Interviewer: The target is the peptidase C39 domain of FapD, a probable functional amyloid protease from Pseudomonas fluorescens: QKTDFSCGAAALATILRQAYWLDVDEEHVIKGMLVNADQDLVRTQGFSMLDMKRYLESIGMRARGYKIGPDTLLTVKIPVVVLVEIRGYKHFVVMQRAEKDWVYIGDPVLGNKRLSRDDFLAGWNGIVFAV

The starting design is a 72-residue minibinder: QIYEVDFDEVRFEGITDTAYVRDEDGNIIEVFDSSGNLAFTLSEEELEELDDEERRRARRLRRHIRRLLRRQ

The two are predicted to dock like this:
Amino acid sequence: QKTDFSCGAAALATILRQAYWLDVDEEHVIKGMLVNADQDLVRTQGFSMLDMKRYLESIGMRARGYKIGPDTLLTVKIPVVVLVEIRGYKHFVVMQRAEKDWVYIGDPVLGNKRLSRDDFLAGWNGIVFAV
Amino acid sequence: QIYEVDFDEVRFEGITDTAYVRDEDGNIIEVFDSSGNLAFTLSEEELEELDDEERRRARRLRRHIRRLLRRQ
Repeated sequence: QKTDFSCGAAALATILRQAYWLDVDEEHVIKGMLVNADQDLVRTQGFSMLDMKRYLESIGMRARGYKIGPDTLLTVKIPVVVLVEIRGYKHFVVMQRAEKDWVYIGDPVLGNKRLSRDDFLAGWNGIVFAV
Repeated sequence: QIYEVDFDEVRFEGITDTAYVRDEDGNIIEVFDSSGNLAFTLSEEELEELDDEERRRARRLRRHIRRLLRRQ
């Protein structure tokens, strides 16, 4: 999983397995997302949150995006997908929880890690994707 | 201050897969491009923090995005 276009699918598969006990892996999610996606755009820019939303709707689930402020982030009680810039590259990661000084993420490529709150906020657009 | 985000496909001059943040009245207040970068904001509080030149630019962009959205 070394290509940027698949990190959204991996993050989503993680949530589907861990929170919803669906028997899906990253490959299954990639194939599902490609059904309605612009495949040339995915190849050059990766999957979008719209691609994720369309896939979830195709399997009978709903996802909603919310724009929230930094203080509201501390109150998020469920894992959510976020798009965050780390070292110059945008990644879809699962945010597991946020504390005052640290944000804990599951990166589909790099594993579990934490970012300082300032580093997370500097690379984050304020949108959470909740399944 | 939680705003629901609409995700939509807008194919105009290279803009695709945009996210639209709306206030409680349904007005678009922010637009994010497919890369997740802020492409536009309409917040009156944010406009008040800009200098006059920046504020004028922001209002022109707001009108442009409104035109794009009406063509959907």

What does the site look like?

Designer: It includes a target strand running from Arg64 to Ile68, nonpolar side chains such as Met49, Leu50, Ile127 and Phe129, and polar ones such as Asp38, Gln45, Lys67, Lys90 and Asn125. All the structures and binding outcomes here are computer predictions, not measurements.

Interviewer: The first candidate gives the binder leucine in place of Glu4, tyrosine in place of Val21 and glutamine in place of Gly36. What happens?

Designer: These sit in the first strand, the second strand and a loop. The starting design has no reliable placement on the target, so their original contacts are unknown. Computed binding goes down, and the placement stays too uncertain to say why.

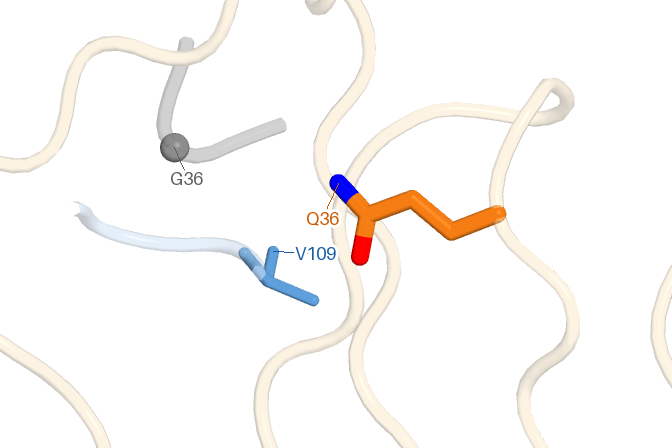
Glutamine (orange) in place of binder Gly36 (gray), with target Val109 (blue) and the old binder overlaid on the new pose. Each close-up shows one of several predicted models, with close polar atoms joined by dashes; only those that persist from model to model count as bonds in the text.

Interviewer: What about tyrosine in place of Phe7?

Designer: This first-strand residue has no assignable partners in the starting design either. The modelled interface deteriorates. With no dependable pose, I cannot say what the added hydroxyl meets.

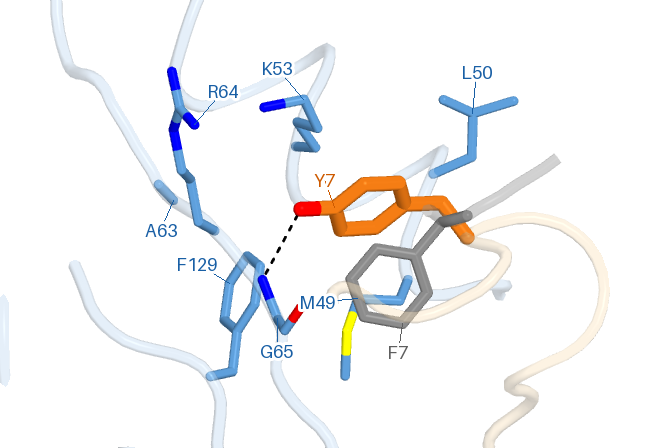
Tyrosine in place of binder Phe7, with target Met49, Leu50, Lys53 and Phe129.

Interviewer: And leucine in place of Asp8, phenylalanine in place of Val21 and threonine in place of Asn37?

Designer: They lie in the first strand, second strand and a loop, again without known contacts. Computed binding falls below that of the start. The extra nonpolar surface does not settle the binder into a position.

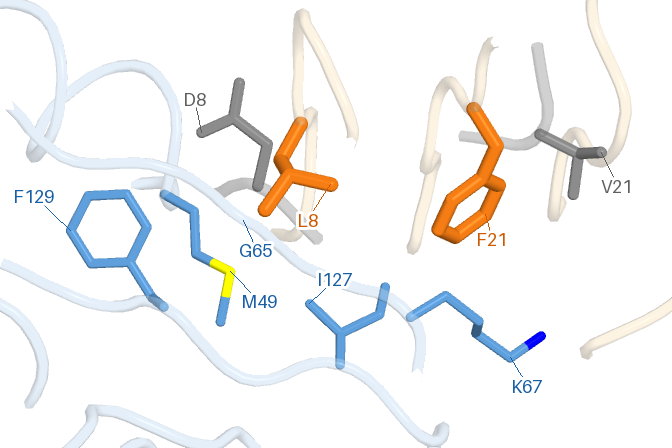
Leucine in place of binder Asp8 and phenylalanine in place of Val21, with target Met49, Lys67 and Phe129 and the old binder overlaid on the new pose.

Interviewer: How about isoleucine in place of Glu30, tryptophan in place of Phe32 and aspartate in place of Gly36?

Designer: The first two are third-strand residues, and none has established partners. The modelled interface deteriorates, with no trustworthy contacts to explain it. The start remains the best design so far.

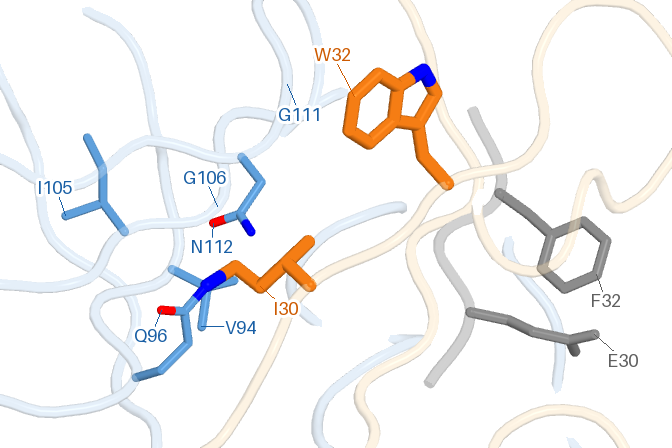
Tryptophan in place of binder Phe32 and isoleucine in place of Glu30, with target Val94, Gln96 and Ile105 and the old binder overlaid on the new pose.

Interviewer: What does tyrosine in place of Phe32 do?

Designer: It adds a hydroxyl to that third-strand ring, whose contacts are unknown. Computed binding goes up sharply, and the binder takes a defined position. Tyr32 hydrogen bonds to target Lys67 and rests against target Asn125 and Ile127. The ring probably covers nonpolar surface while the hydroxyl supplies a directional bond that phenylalanine cannot. This change is carried forward.

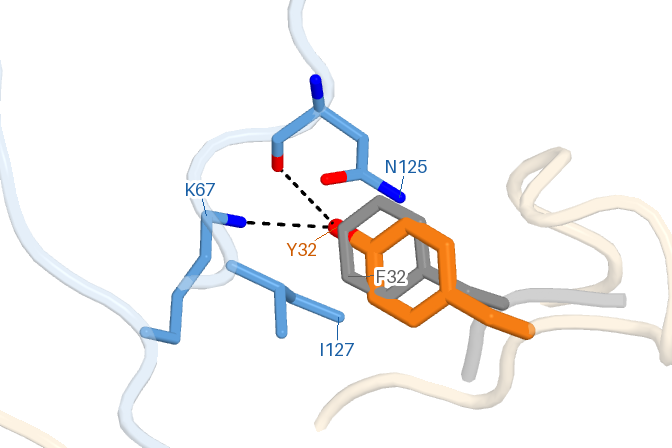
Tyrosine in place of binder Phe32, with target Lys67, Asn125 and Ile127.

Interviewer: On that design, what about valine in place of Phe7 and glutamate in place of Arg11?

Designer: Both are in the first strand. Phe7 nestles among target Met49, Leu50, Lys53, Gly65 and Phe129, while Arg11 forms a salt bridge with target Asp38. The modelled interface deteriorates badly, and the pose becomes uncertain. Valine may underfill the pocket and glutamate may repel Asp38, but this candidate cannot separate those effects.

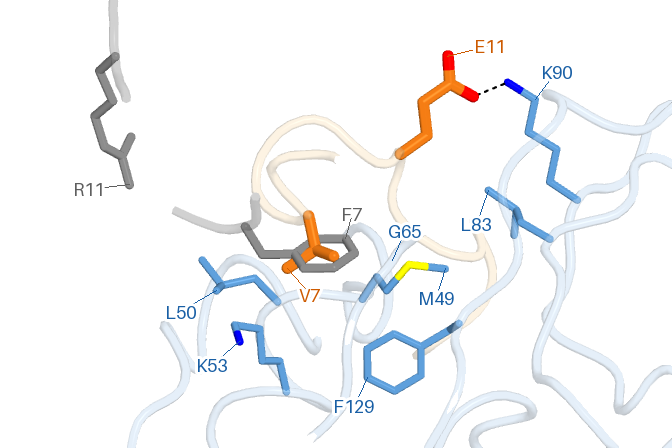
Valine in place of binder Phe7 and glutamate in place of Arg11, with target Met49, Leu50, Lys53 and Phe129.

Interviewer: And aspartate in place of Val5?

Designer: Val5, in the first strand, makes a backbone-to-backbone hydrogen bond with target Gly65 and lies against target Gly65, Tyr66 and Lys67. Computed binding drops steeply, leaving no reliable placement. Aspartate is a poor strand former and its charge is costly to bury, so it plausibly disrupts the pairing of the two strands.

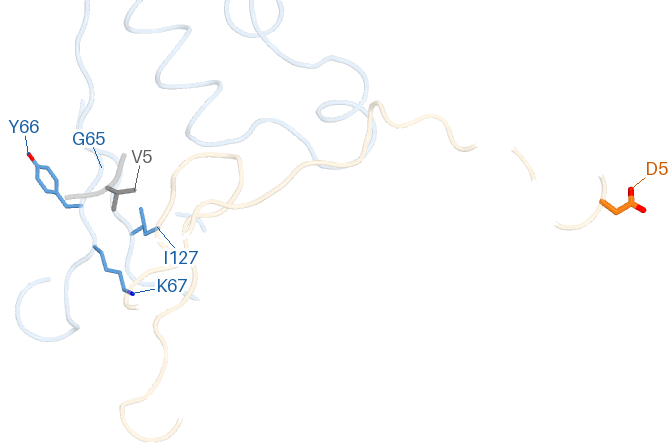
Aspartate in place of binder Val5, overlaid on the earlier pose, with target Gly65, Tyr66, Lys67 and Ile127.

Interviewer: What comes of phenylalanine in place of Tyr3, histidine in place of Glu4 and leucine in place of Val5?

Designer: Along that same strand, Tyr3 bonds backbone to backbone with target Lys67, Glu4 grazes target Gly65 and Tyr66, and Val5 pairs with Gly65. The modelled interface deteriorates greatly and the defined pose disappears. Strand pairing may be disturbed, though this candidate alone cannot say by which change.

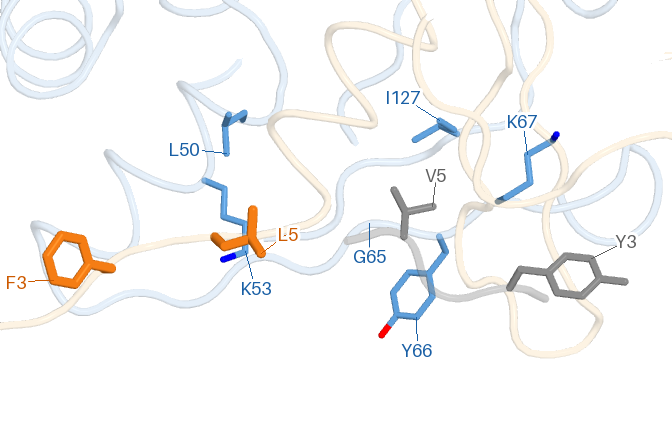
Leucine in place of binder Val5 and phenylalanine in place of Tyr3, overlaid on the earlier pose, with target Gly65, Tyr66 and Lys67.

Interviewer: How does isoleucine in place of Phe7 fare?

Designer: It replaces the ring lodged among target Met49, Leu50 and Phe129. Computed binding goes far down, and no clear pose remains. Because this is the only change, being hydrophobic appears insufficient here. The pocket probably suits the reach and flat shape of phenylalanine.

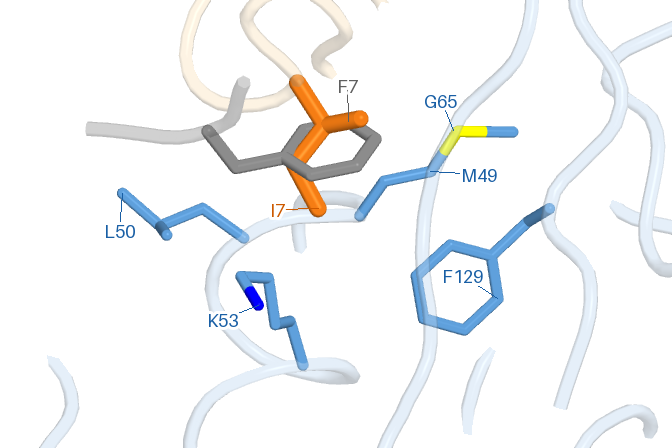
Isoleucine in place of binder Phe7, with target Met49, Leu50, Lys53, Gly65 and Phe129.

Interviewer: And glycine in place of Asp8?

Designer: Asp8 only brushes target Leu50 and Arg54. Computed binding is essentially unchanged, so the change is not kept. Glycine still skims Leu50, and binder Asp17 takes over from binder Thr18 against that leucine, while coming near the like charge of target Asp51. The Asp8 side chain seems to contribute little.

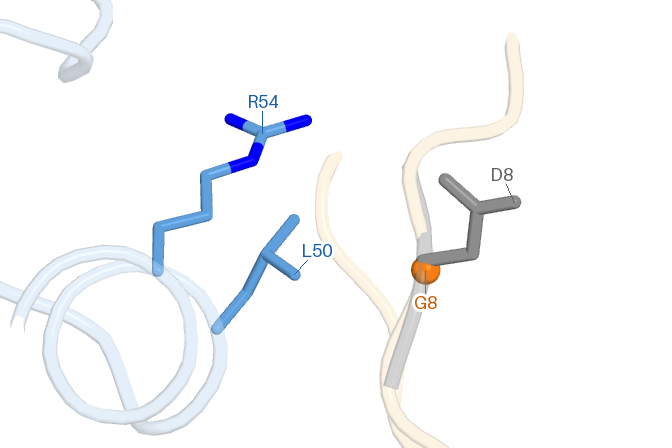
Glycine in place of binder Asp8, with target Leu50 and Arg54.

Interviewer: What about glutamine in place of Glu4, alanine in place of Val5 and aspartate in place of Gly36?

Designer: Glu4 lightly touches the target strand, Val5 pairs with it, and the Gly36 backbone hydrogen bonds to target Asn125. There is a large fall in computed binding, and the placement becomes doubtful. Alanine may provide too little packing, or aspartate may strain the loop, but neither is isolated.

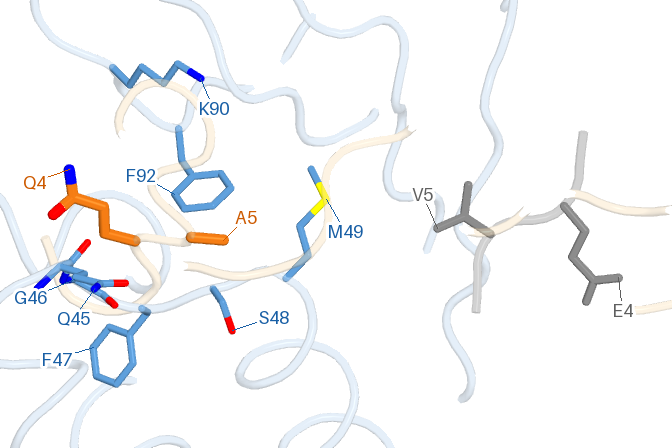
Alanine in place of binder Val5 and glutamine in place of Glu4, overlaid on the earlier pose, with target Gln45, Phe47, Met49 and Lys90.

Interviewer: And isoleucine in place of Val5, with asparagine in place of Ser35?

Designer: Val5 lies along target Gly65 to Lys67, and Ser35, in the loop, hydrogen bonds to target Gln45. The modelled interface deteriorates severely, with no dependable pose. Isoleucine favors strands as valine does, so its extra bulk may be the trouble, although the loop change could equally be responsible.

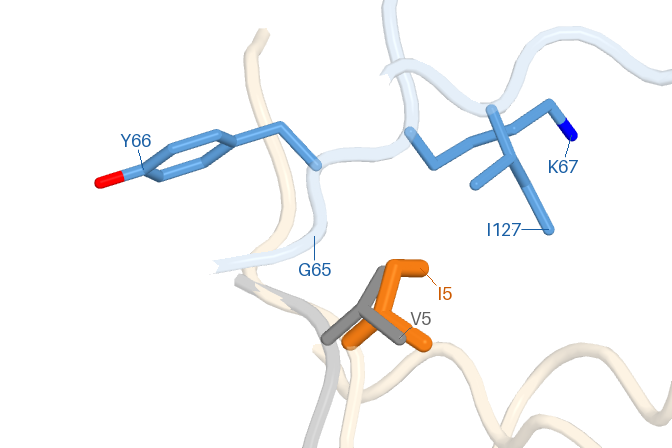
Isoleucine in place of binder Val5, with target Gly65, Tyr66, Lys67 and Ile127.

Interviewer: What happens with tyrosine in place of Asn37?

Designer: That loop asparagine hydrogen bonds to target Lys90. Computed binding plunges, and the binder loses its defined position. A large ring probably cannot reproduce the bond made by the compact amide in the same space.

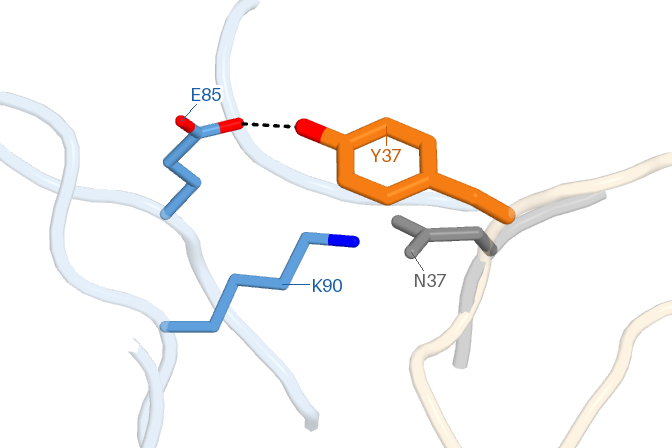
Tyrosine in place of binder Asn37, with target Glu85 and Lys90.

Interviewer: And leucine in place of Val5 by itself?

Designer: Valine again starts out against target Gly65, Tyr66 and Lys67. The modelled interface deteriorates sharply and the pose is unresolved, so leucine is enough to do this without its earlier companions. It is longer and branches farther from the backbone, which suggests that the paired strands need valine's compact shape.

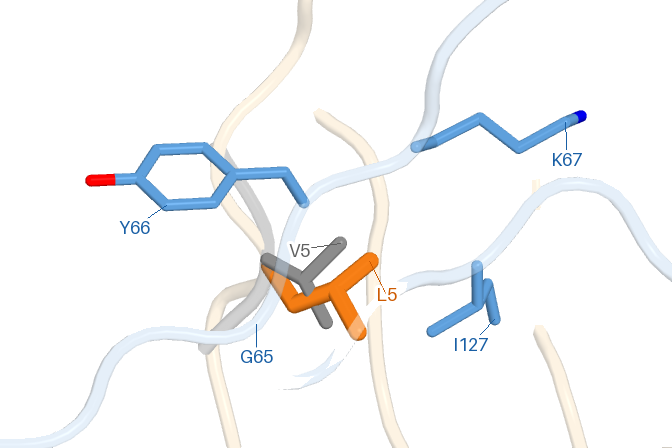
Leucine in place of binder Val5, with target Gly65, Tyr66, Lys67 and Ile127.

Interviewer: How about histidine in place of Asp8, phenylalanine in place of Tyr20 and glutamine in place of Ser35?

Designer: Asp8 grazes target Leu50 and Arg54, Tyr20 in the second strand has no consistent target partner, and Ser35 bonds to target Gln45. Computed binding goes up, and all three changes are kept.

Gln35 hydrogen bonds to the backbone of target Gln45, and its own backbone bonds to target Lys90. His8 just brushes target Leu50, and Phe20 has no lasting contact. Elsewhere, binder Asp17 gains a hydrogen bond to target Ser48 and rests against Ser48 and Leu50, binder Thr18 leaves Leu50, and binder Glu9 is no longer close to target Asp38. The loop's new bonds may help, but no single change can take the credit.

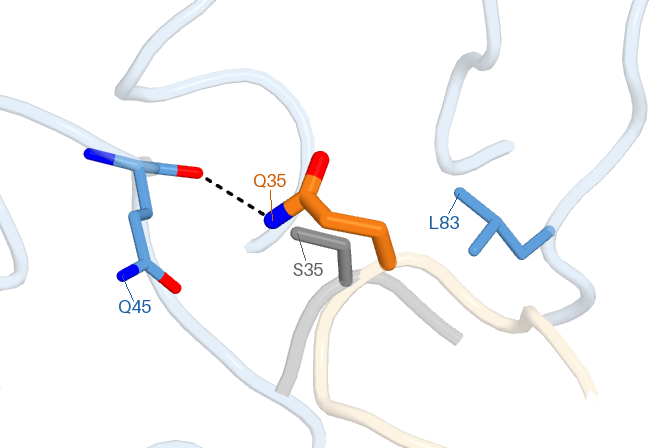
Glutamine in place of binder Ser35, with target Gln45 and Leu83.

Interviewer: On that design, what does histidine in place of Gly36 do?

Designer: Gly36 bonds through its backbone to target Asn125. Computed binding goes down relative to the best design so far. Histidine keeps that bond and adds packing against target Met49 and Leu83, so the contacts do not explain the loss. Perhaps the loop needs a backbone shape that glycine adopts more easily.

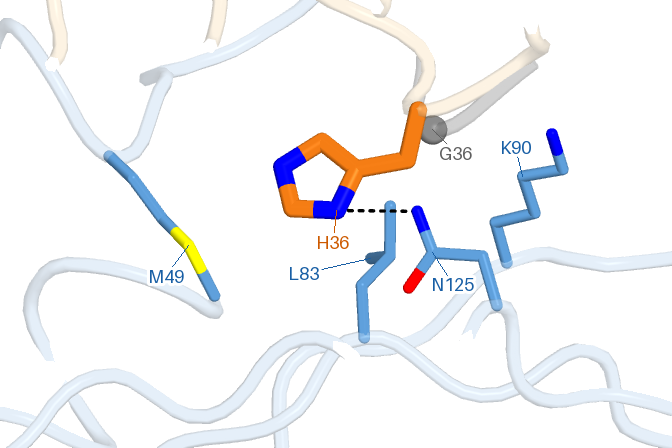
Histidine in place of binder Gly36, with target Met49, Leu83, Lys90 and Asn125.

Interviewer: And asparagine in place of Arg11, with leucine in place of Asp17?

Designer: Arg11 has its salt bridge to target Asp38 and leans on target Leu41. Asp17, in the second strand, bonds to target Ser48 and touches Leu50, but sits near the negative charge of target Asp51. The modelled interface improves, and both changes are carried forward.

Neither new residue keeps a steady hold on the target. Binder Glu4 now lies against target Tyr66, and binder Glu9 against target Asp38 despite their like charges. Relief of repulsion near Asp51 may contribute, but the changes come together and the contacts offer no clear explanation.

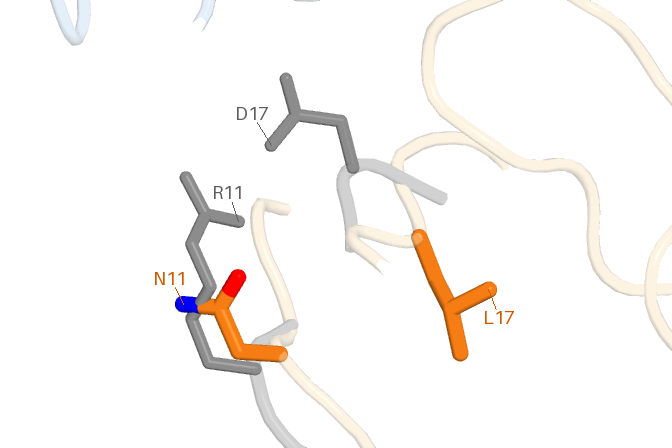
Leucine in place of binder Asp17 and asparagine in place of Arg11, with the old binder overlaid on the new pose and no target residue near enough to draw.

Interviewer: Which design is best overall?

Designer: That one, with computed binding far above the start and a confidently predicted interface. It carries His8, Asn11, Leu17, Phe20, Tyr32 and Gln35, and reads: QIYEVDFHEVNFEGITLTAFVRDEDGNIIEVYDSQGNLAFTLSEEELEELDDEERRRARRLRRHIRRLLRRQ

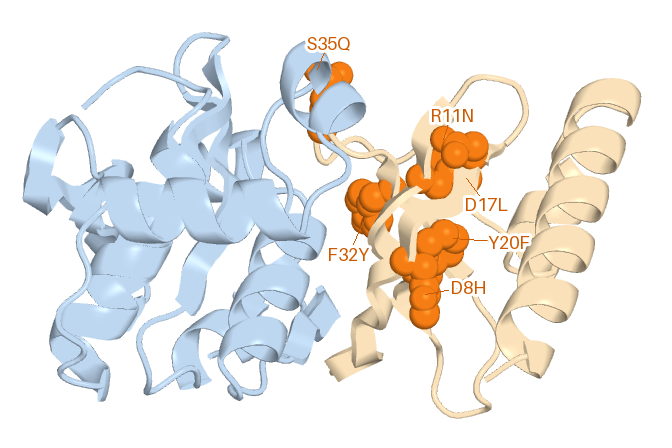
The whole final complex, with the target pale blue, the binder pale orange and side chains that differ from the start as orange spheres.

Interviewer: So what does this target want from a binder?

Designer: The predictions favor a binder strand paired with the target's, with Tyr3 and Val5 bonding to the backbones of target Lys67 and Gly65. They favor compact valine at position 5, and phenylalanine at position 7 for the pocket around target Met49, Leu50 and Phe129. Tyrosine at position 32 gives the clearest single gain, combining packing on target Ile127 with hydrogen bonds to target Lys67 and the backbone of Asn125. Binder Glu30 meets the same lysine in a salt bridge.

In the binder's loop, they favor polar Ser34 and Gln35 beside target Gln45, Gly36 at target Asn125, and Asn37 at target Lys90. They argue against aspartate or leucine at position 5, a branched aliphatic residue at 7, and bulky rings at 36 or 37. Position 8 looks tolerant, and the salt bridge from position 11 appears dispensable, at least alongside leucine at 17.